Design review of a nanobody against a Paenibacillus ArpU family regulator

The target was an ArpU family transcriptional regulator from Paenibacillus.

Target sequence, possibly a single domain: MGKGKRAVQISMSIYRIDEDATKRAVEKYLIEAREYQVTEYIPMEQKITAAYEPQFRDKYAVSSPVANIAIKNVDESERRSRHVDRAERAVNRLGTLQQQLVRMRYLDDDNVSDTEVALQLGYSDRHYRRIKSLAIYRLANTLGLVVLVDEEAS

Starting nanobody, numbered sequentially along the chain: QVQLVESGGGLAQAGGSLRLSCAASGRTSSLRSVAWFRQPPGKEREFVAAGYWDSDVAYYADSVKGRFTISRDNAKNTVYLQMNSLKPEDTAVYYCAASRRFLGKRSSRYYYWGQGTQVTVSS

This is the structural model for those sequences.
């Protein structure tokens, strides 16, 4: 039983792993890590006008003081650095074969397909898919990216 | 502010071996990838080998695969290139390079460079 929940036991048997969504979440995380390393973050420009016009006052706060923009730029740079570091640490915990696959497919500068990675590593399609699936599963757990199917919504 | 210093170059006979070292100093904790490049006489700089500071994963140019091995000693912040079965074609200035970025085979990937060490292989 979890804190702040109903007295009814929450069973993990009600929730199953959404494998496709989990895979997509891991792949997105790795691709973002690569992109953050190969592209420079361009800080948001500061714009100071004579007047702030409340374009979305009814639904959005109109705000853009110089200090808020500077804080956002520093926060985004730090967030990207942590993102890359988390990806690297998670990948470093994989076994050597899994690391080779993940780095070659997602992180290294060369833009290669699954087929090319399998050829370079000397794997059959079946063996490649098995190694990749295990690597993705381990990364999902390490990075906290497992996606659950919400069976109660159905 | 990272400095790379290569050593271990020199004269070798064909079929012989040399071990190059690349010592890193300064703010090395942010380094991720490391590579060896070489420039043969009168030719453009070319990729030799690359790896990671925190992983055993390594990549090699086809011309050196099976003969050269990249390795590291993180306690010494040093990367090595073990060169076996040397050929006259291996004659070049060898450069160590490093980056805070993920690995790549292009020299533009690497921001930090050593001054180079000469390797000469005679027949």

Every gain, loss and unchanged result below, like every structure, was estimated by computation rather than measured.

Trial 1, Y52T+R100H, underperformed the starting design in silico. It removed an aromatic ring from CDR2 and a long, positive side chain from CDR3. Neither design could be placed reliably on the target, so contacts could not explain the decline.

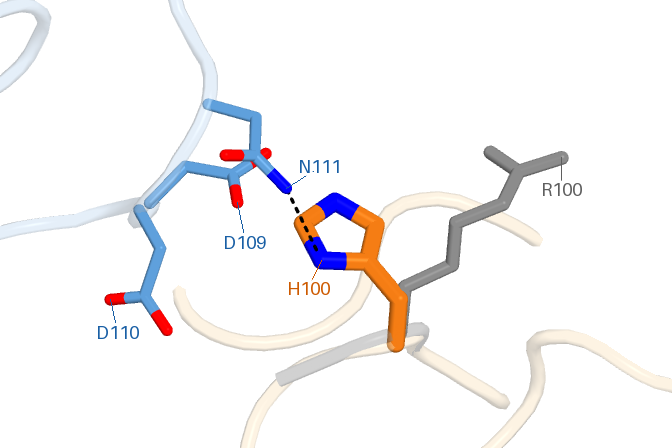
R100H near target Asp109, Asp110 and Asn111, with the binders overlaid, the old side chain gray, the new one orange and target residues blue. The close-ups each come from a single predicted structure, whose polar contacts are dashed; the description keeps to bonds found in a majority of the models.

Trial 2, Y52F+D54S, also underperformed the start. CDR2 lost a hydroxyl and a negative charge, and the binding position remained uncertain.

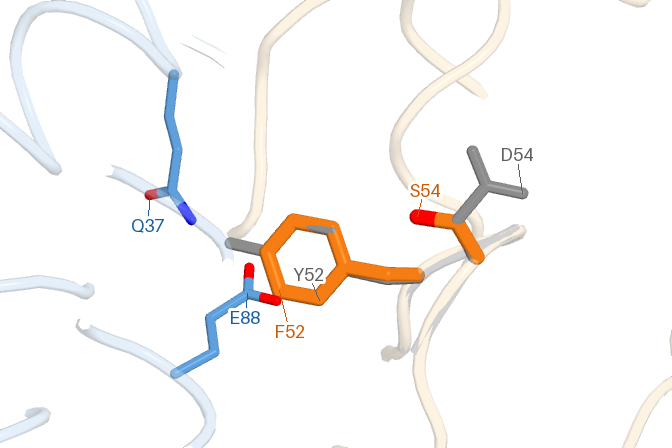
Overlay of Y52F+D54S near target Gln37 and Glu88.

In trial 3, R100I+L103W underperformed the start. Trading a charge for a hydrophobic side chain and enlarging the leucine gave CDR3 no dependable contacts.

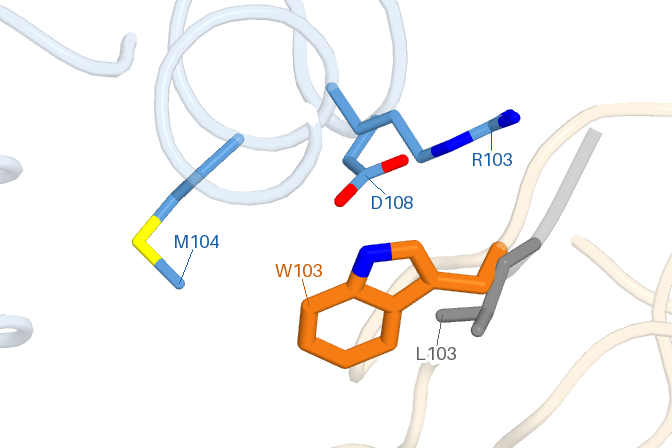
L103W near target Arg103, Met104 and Asp108.

Trial 4 introduced V57R+Y59F and underperformed. CDR2 gained a positive charge and lost a hydroxyl, again without a trustworthy model of the complex.

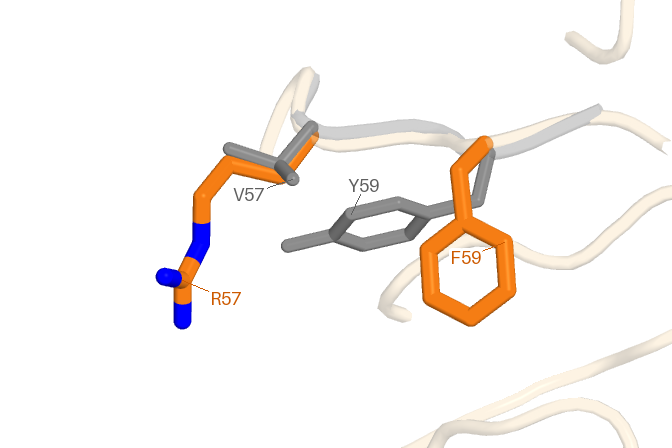
Overlay of V57R+Y59F, with no target residue close enough to draw.

Trial 5, S55W+F102Y, underperformed as well. A bulky ring in CDR2 and an extra hydroxyl in CDR3 left the placement unresolved, and the starting design remained the current lead.

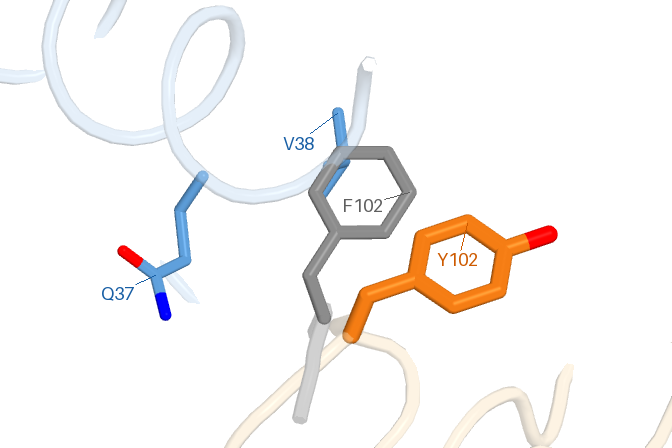
Overlay of F102Y near target Gln37 and Val38.

Trial 6, L103A, outperformed the start in silico by a wide margin and became the current lead. The nanobody now had a credible position on the target, although its new Ala103 in CDR3 only grazed target Asp108. With so little direct contact, the benefit probably came from removing leucine's bulk or changing the loop's preferred shape.

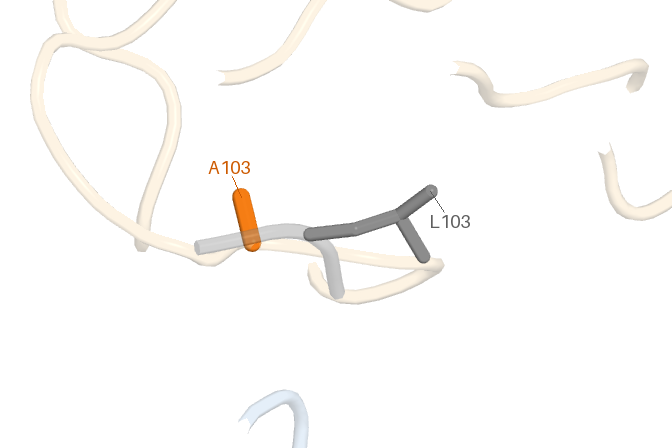
Overlay of L103A, with no target residue close enough to draw.

In trial 7, G104R+R109Y outperformed the current lead, and both CDR3 mutations were carried forward. Binder Gly104 had only brushed target Asp108, whereas Arg104 lay against target Met104 and Asp108, formed a salt bridge with Asp109 and hydrogen-bonded to Gln120. Binder Arg109 had engaged the target's Asp108 backbone and Asp110 charge; Tyr109 instead hydrogen-bonded to target Arg34 and Asp110. Binder Arg106 lost its salt bridge to target Asp109. A long, positive side chain at 104 plausibly suited this acidic loop, but neither mutation was tested alone.

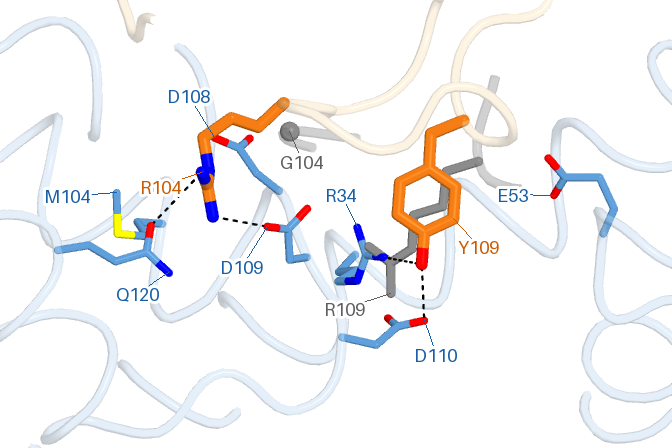
G104R+R109Y among target Arg34, Met104, Asp108, Asp109, Asp110 and Gln120.

Trial 8, F102W, performed about level with the current lead and was not kept. Binder Phe102 in CDR3 rested against target Gln37, Val84, Glu88 and Leu107, with a backbone hydrogen bond to Gln37. Tryptophan preserved these contacts, reached target Ala33 and hydrogen-bonded to Glu88. This helical surface apparently had room for a larger ring without rewarding it.

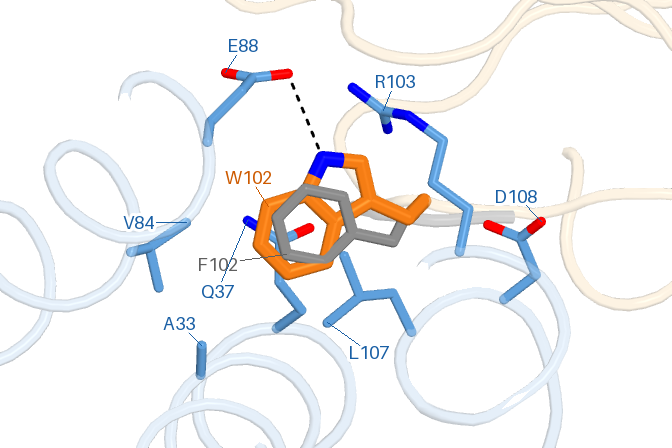
F102W among target Ala33, Gln37, Val84, Glu88 and Leu107.

Trial 9, R106S+Y112N, greatly underperformed the current lead. In CDR3, Arg106 had only skimmed target Asp109 and Asp110, and Tyr112 had no consistent partner, yet the variant lost its reliable placement. The contacts did not explain this. Weaker attraction to the acidic loop or poorer internal support for CDR3 were possible causes.

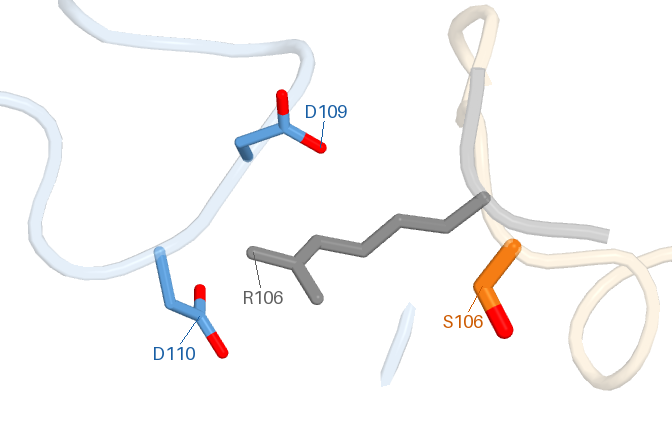
R106S near target Asp109 and Asp110.

In trial 10, Y111I roughly matched the current lead, which stayed in place. Neither side chain at this CDR3 position engaged the target consistently. Elsewhere, binder Asp54 gained a backbone hydrogen bond to target Asn92, and binder Arg106 and Tyr109 settled against target Asp109, while binder Arg104 lost its hydrogen bond to target Gln120. These shifts may have offset one another.

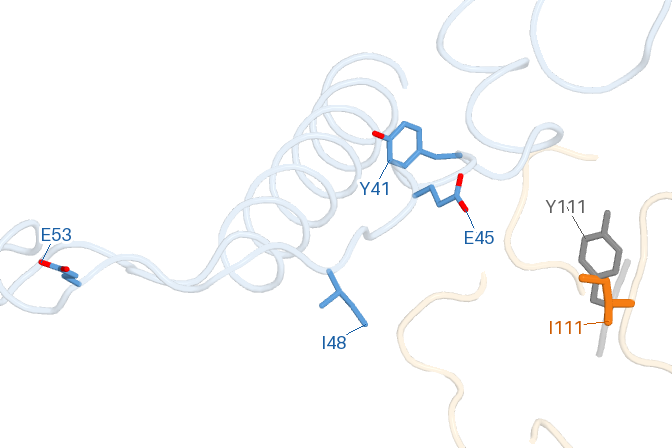
Y111I with target Tyr41, Glu45, Ile48 and Glu53.

Trial 11 combined R104G+Y111D and underperformed heavily. The restored Gly104 gave up arginine's packing, salt bridge and hydrogen bond, leaving only a glancing contact with target Asp109. Binder Tyr59 shifted from target Gln100 to Asp108, and binder Tyr109 met target Asp109 but lost its hydrogen bond to Asp110. Removing the arginine was a likely cause, although binder Asp111, which found no regular partner, also added negative charge to a loop facing an acidic surface.

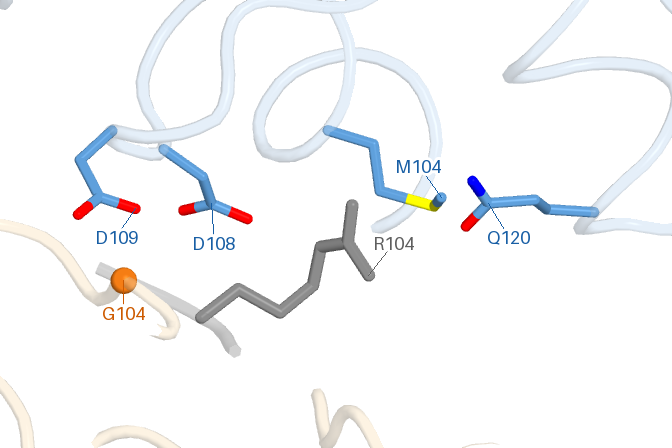
R104G near target Met104, Asp108, Asp109 and Gln120.

With Y59W+F102V, trial 12 underperformed the current lead by a large margin. Binder Tyr59 in CDR2 had lain against target Gln100 and Met104 and hydrogen-bonded to the Gln100 backbone, while binder Phe102 had covered the patch around target Val84 and Leu107. The variant could not be positioned with confidence. Tryptophan lacked tyrosine's hydroxyl and valine lacked phenylalanine's reach, so either could have been responsible.

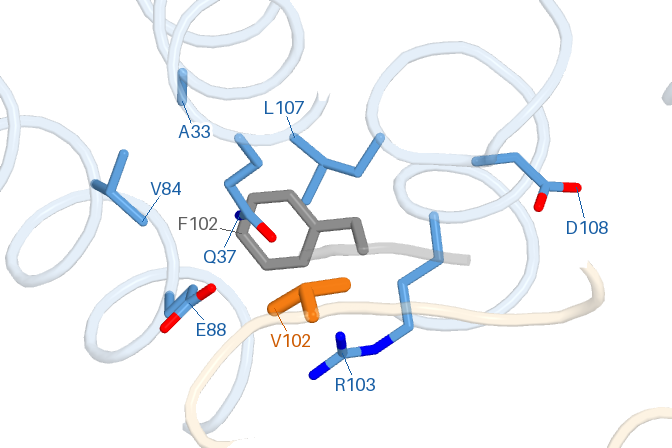
F102V among target Gln37, Val84, Glu88 and Leu107.

Trial 13, D54S+R100S, outperformed the current lead in silico and replaced it. Binder Asp54 in CDR2 had hydrogen-bonded to target Asn92 but sat near the similarly charged Glu88. Ser54 hydrogen-bonded to both. In CDR3, Ser100 touched target Gln37 as lightly as arginine had, and Arg106 gained a salt bridge with target Asp110. Relief of charge repulsion was the simplest inference, but D54S was never isolated, and it had been part of an underperforming pair on the starting design in trial 2.

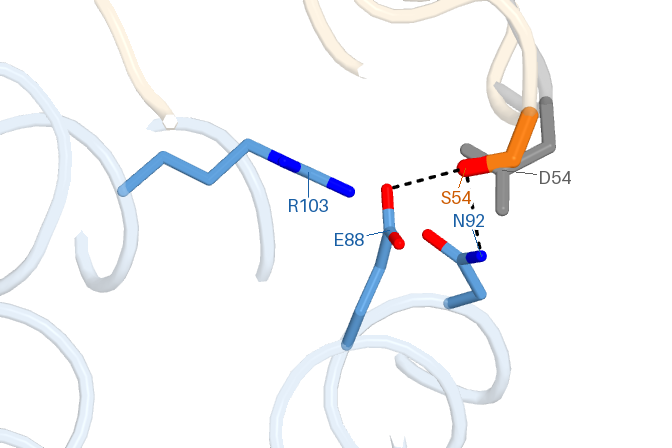
D54S near target Glu88, Asn92 and Arg103.

In trial 14, Y52S+S100D sharply underperformed the new current lead. Binder Tyr52 had leaned on target Arg103 and Asp108 and hydrogen-bonded to the latter, whereas the variant had no dependable placement. Serine was probably too short to replace the tyrosine, and another acidic residue in CDR3 may have added to the cost.

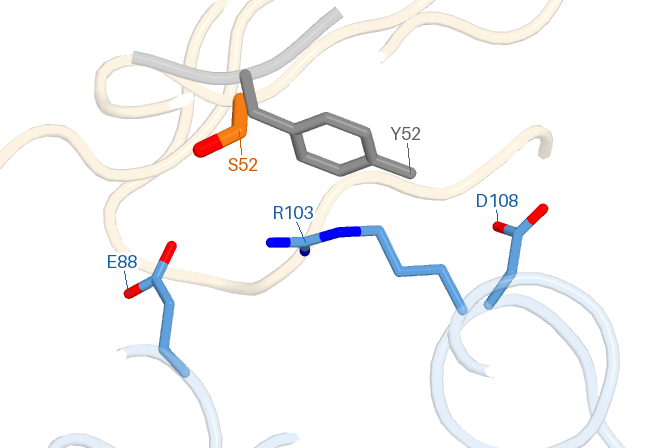
Y52S near target Glu88, Arg103 and Asp108.

Trial 15, S55D+Y59F, underperformed severely. Binder Ser55 had hydrogen-bonded to target Gln99, and binder Tyr59 to the backbone of target Gln100. With both CDR2 residues changed, the binding position became uncertain. Phenylalanine kept the ring but could not donate that hydrogen bond, while aspartate put negative charge back into the loop; either change might have mattered.

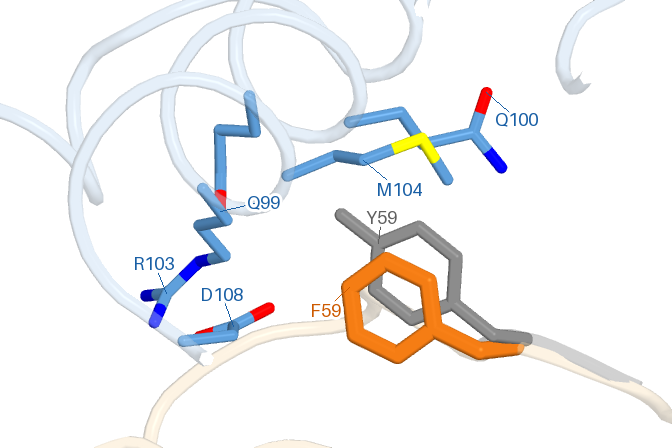
Y59F overlaid on the earlier pose, near target Gln99, Gln100 and Met104.

Trial 16 paired S55D+A103R and greatly underperformed, again leaving no reliable complex. It replaced the serine that had bonded to target Gln99 and the small alanine beside target Asp108. Arginine might have complemented that aspartate, but its bulk could have hindered CDR3, as leucine's may have done. Because S55D also appeared in trial 15, it was an equally plausible cause.

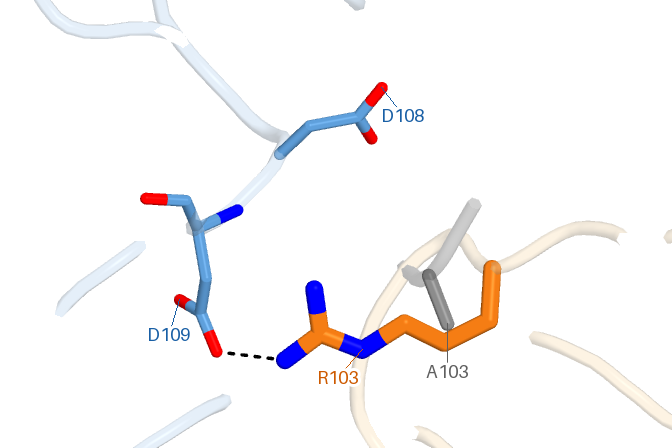
A103R near target Asp108 and Asp109.

In trial 17, F102Y+R106K underperformed the current lead in silico by a wide margin. Binder Lys106 kept the salt bridge to target Asp110 and also lay against it. Binder Tyr102 retained phenylalanine's packing partners but lost the backbone hydrogen bond to target Gln37, and binder Arg32 in CDR1 lost its salt bridge to target Glu88. Since tryptophan had been tolerated, a poorly accommodated hydroxyl seemed likelier than size alone, though the lysine could not be excluded.

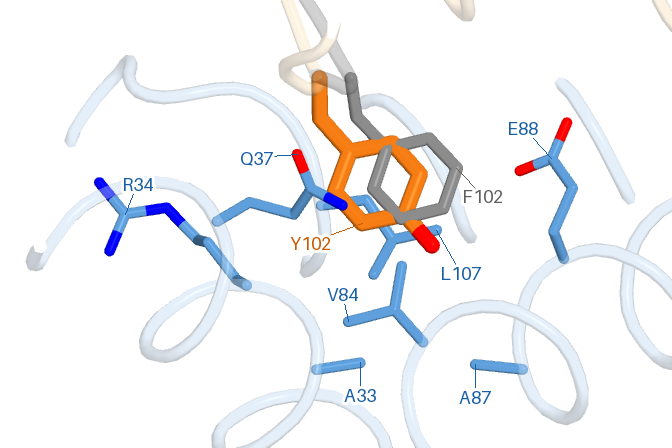
F102Y among target Gln37, Val84, Glu88 and Leu107.

The best design overall came from trial 13 and carried D54S+R100S+L103A+G104R+R109Y. It far outperformed the start in silico, with a moderately confident predicted interface.

Final sequence: QVQLVESGGGLAQAGGSLRLSCAASGRTSSLRSVAWFRQPPGKEREFVAAGYWSSDVAYYADSVKGRFTISRDNAKNTVYLQMNSLKPEDTAVYYCAASSRFARKRSSYYYYWGQGTQVTVSS

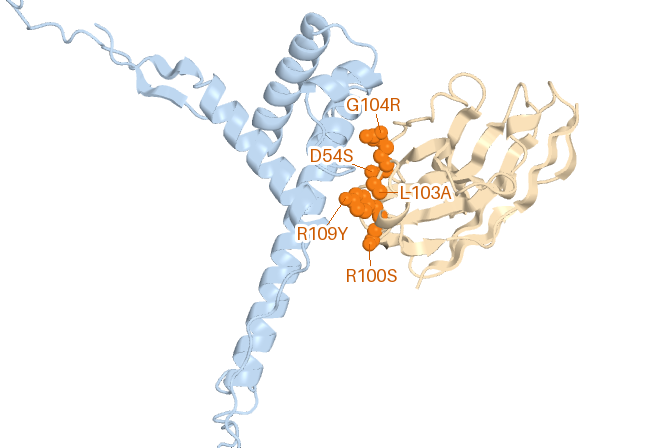
The whole final complex, with the target pale blue, the binder pale orange and side chains that differ from the start as orange spheres.

The predictions favored a CDR3 that met the target's acidic Asp108–Asp110 loop with positive and hydrogen-bonding side chains, here Arg104, Arg106 and Tyr109. They also favored phenylalanine or tryptophan at binder position 102, against target Gln37, Val84, Glu88 and Leu107. A small residue at binder position 103 had the clearest support, since alanine there gave the only gain from a single mutation.

In CDR2, the favored pattern was Tyr52 against target Arg103 and Asp108, Tyr59 against target Gln100 and Met104, and small, neutral serines at 54 and 55 bonding to target Glu88, Asn92 and Gln99. Binder Val57 and the Ala58 backbone added contacts around target Gln100. Two binder arginines that were never varied completed the modelled interface: Arg32 formed salt bridges with target Asp85 and Glu88, and Arg101 rested on target Gln37 and Val38.

The predictions argued against acidic residues at binder positions 54 and 55, bulk at 103, valine or tyrosine at 102, and replacing Tyr52, Tyr59, Arg104 or Arg106. Aspartate at 100 or 111 and loss of Tyr112 were also suspect, despite little direct contact. Most of these cautions came from paired mutations, so the cost of each alone remained uncertain.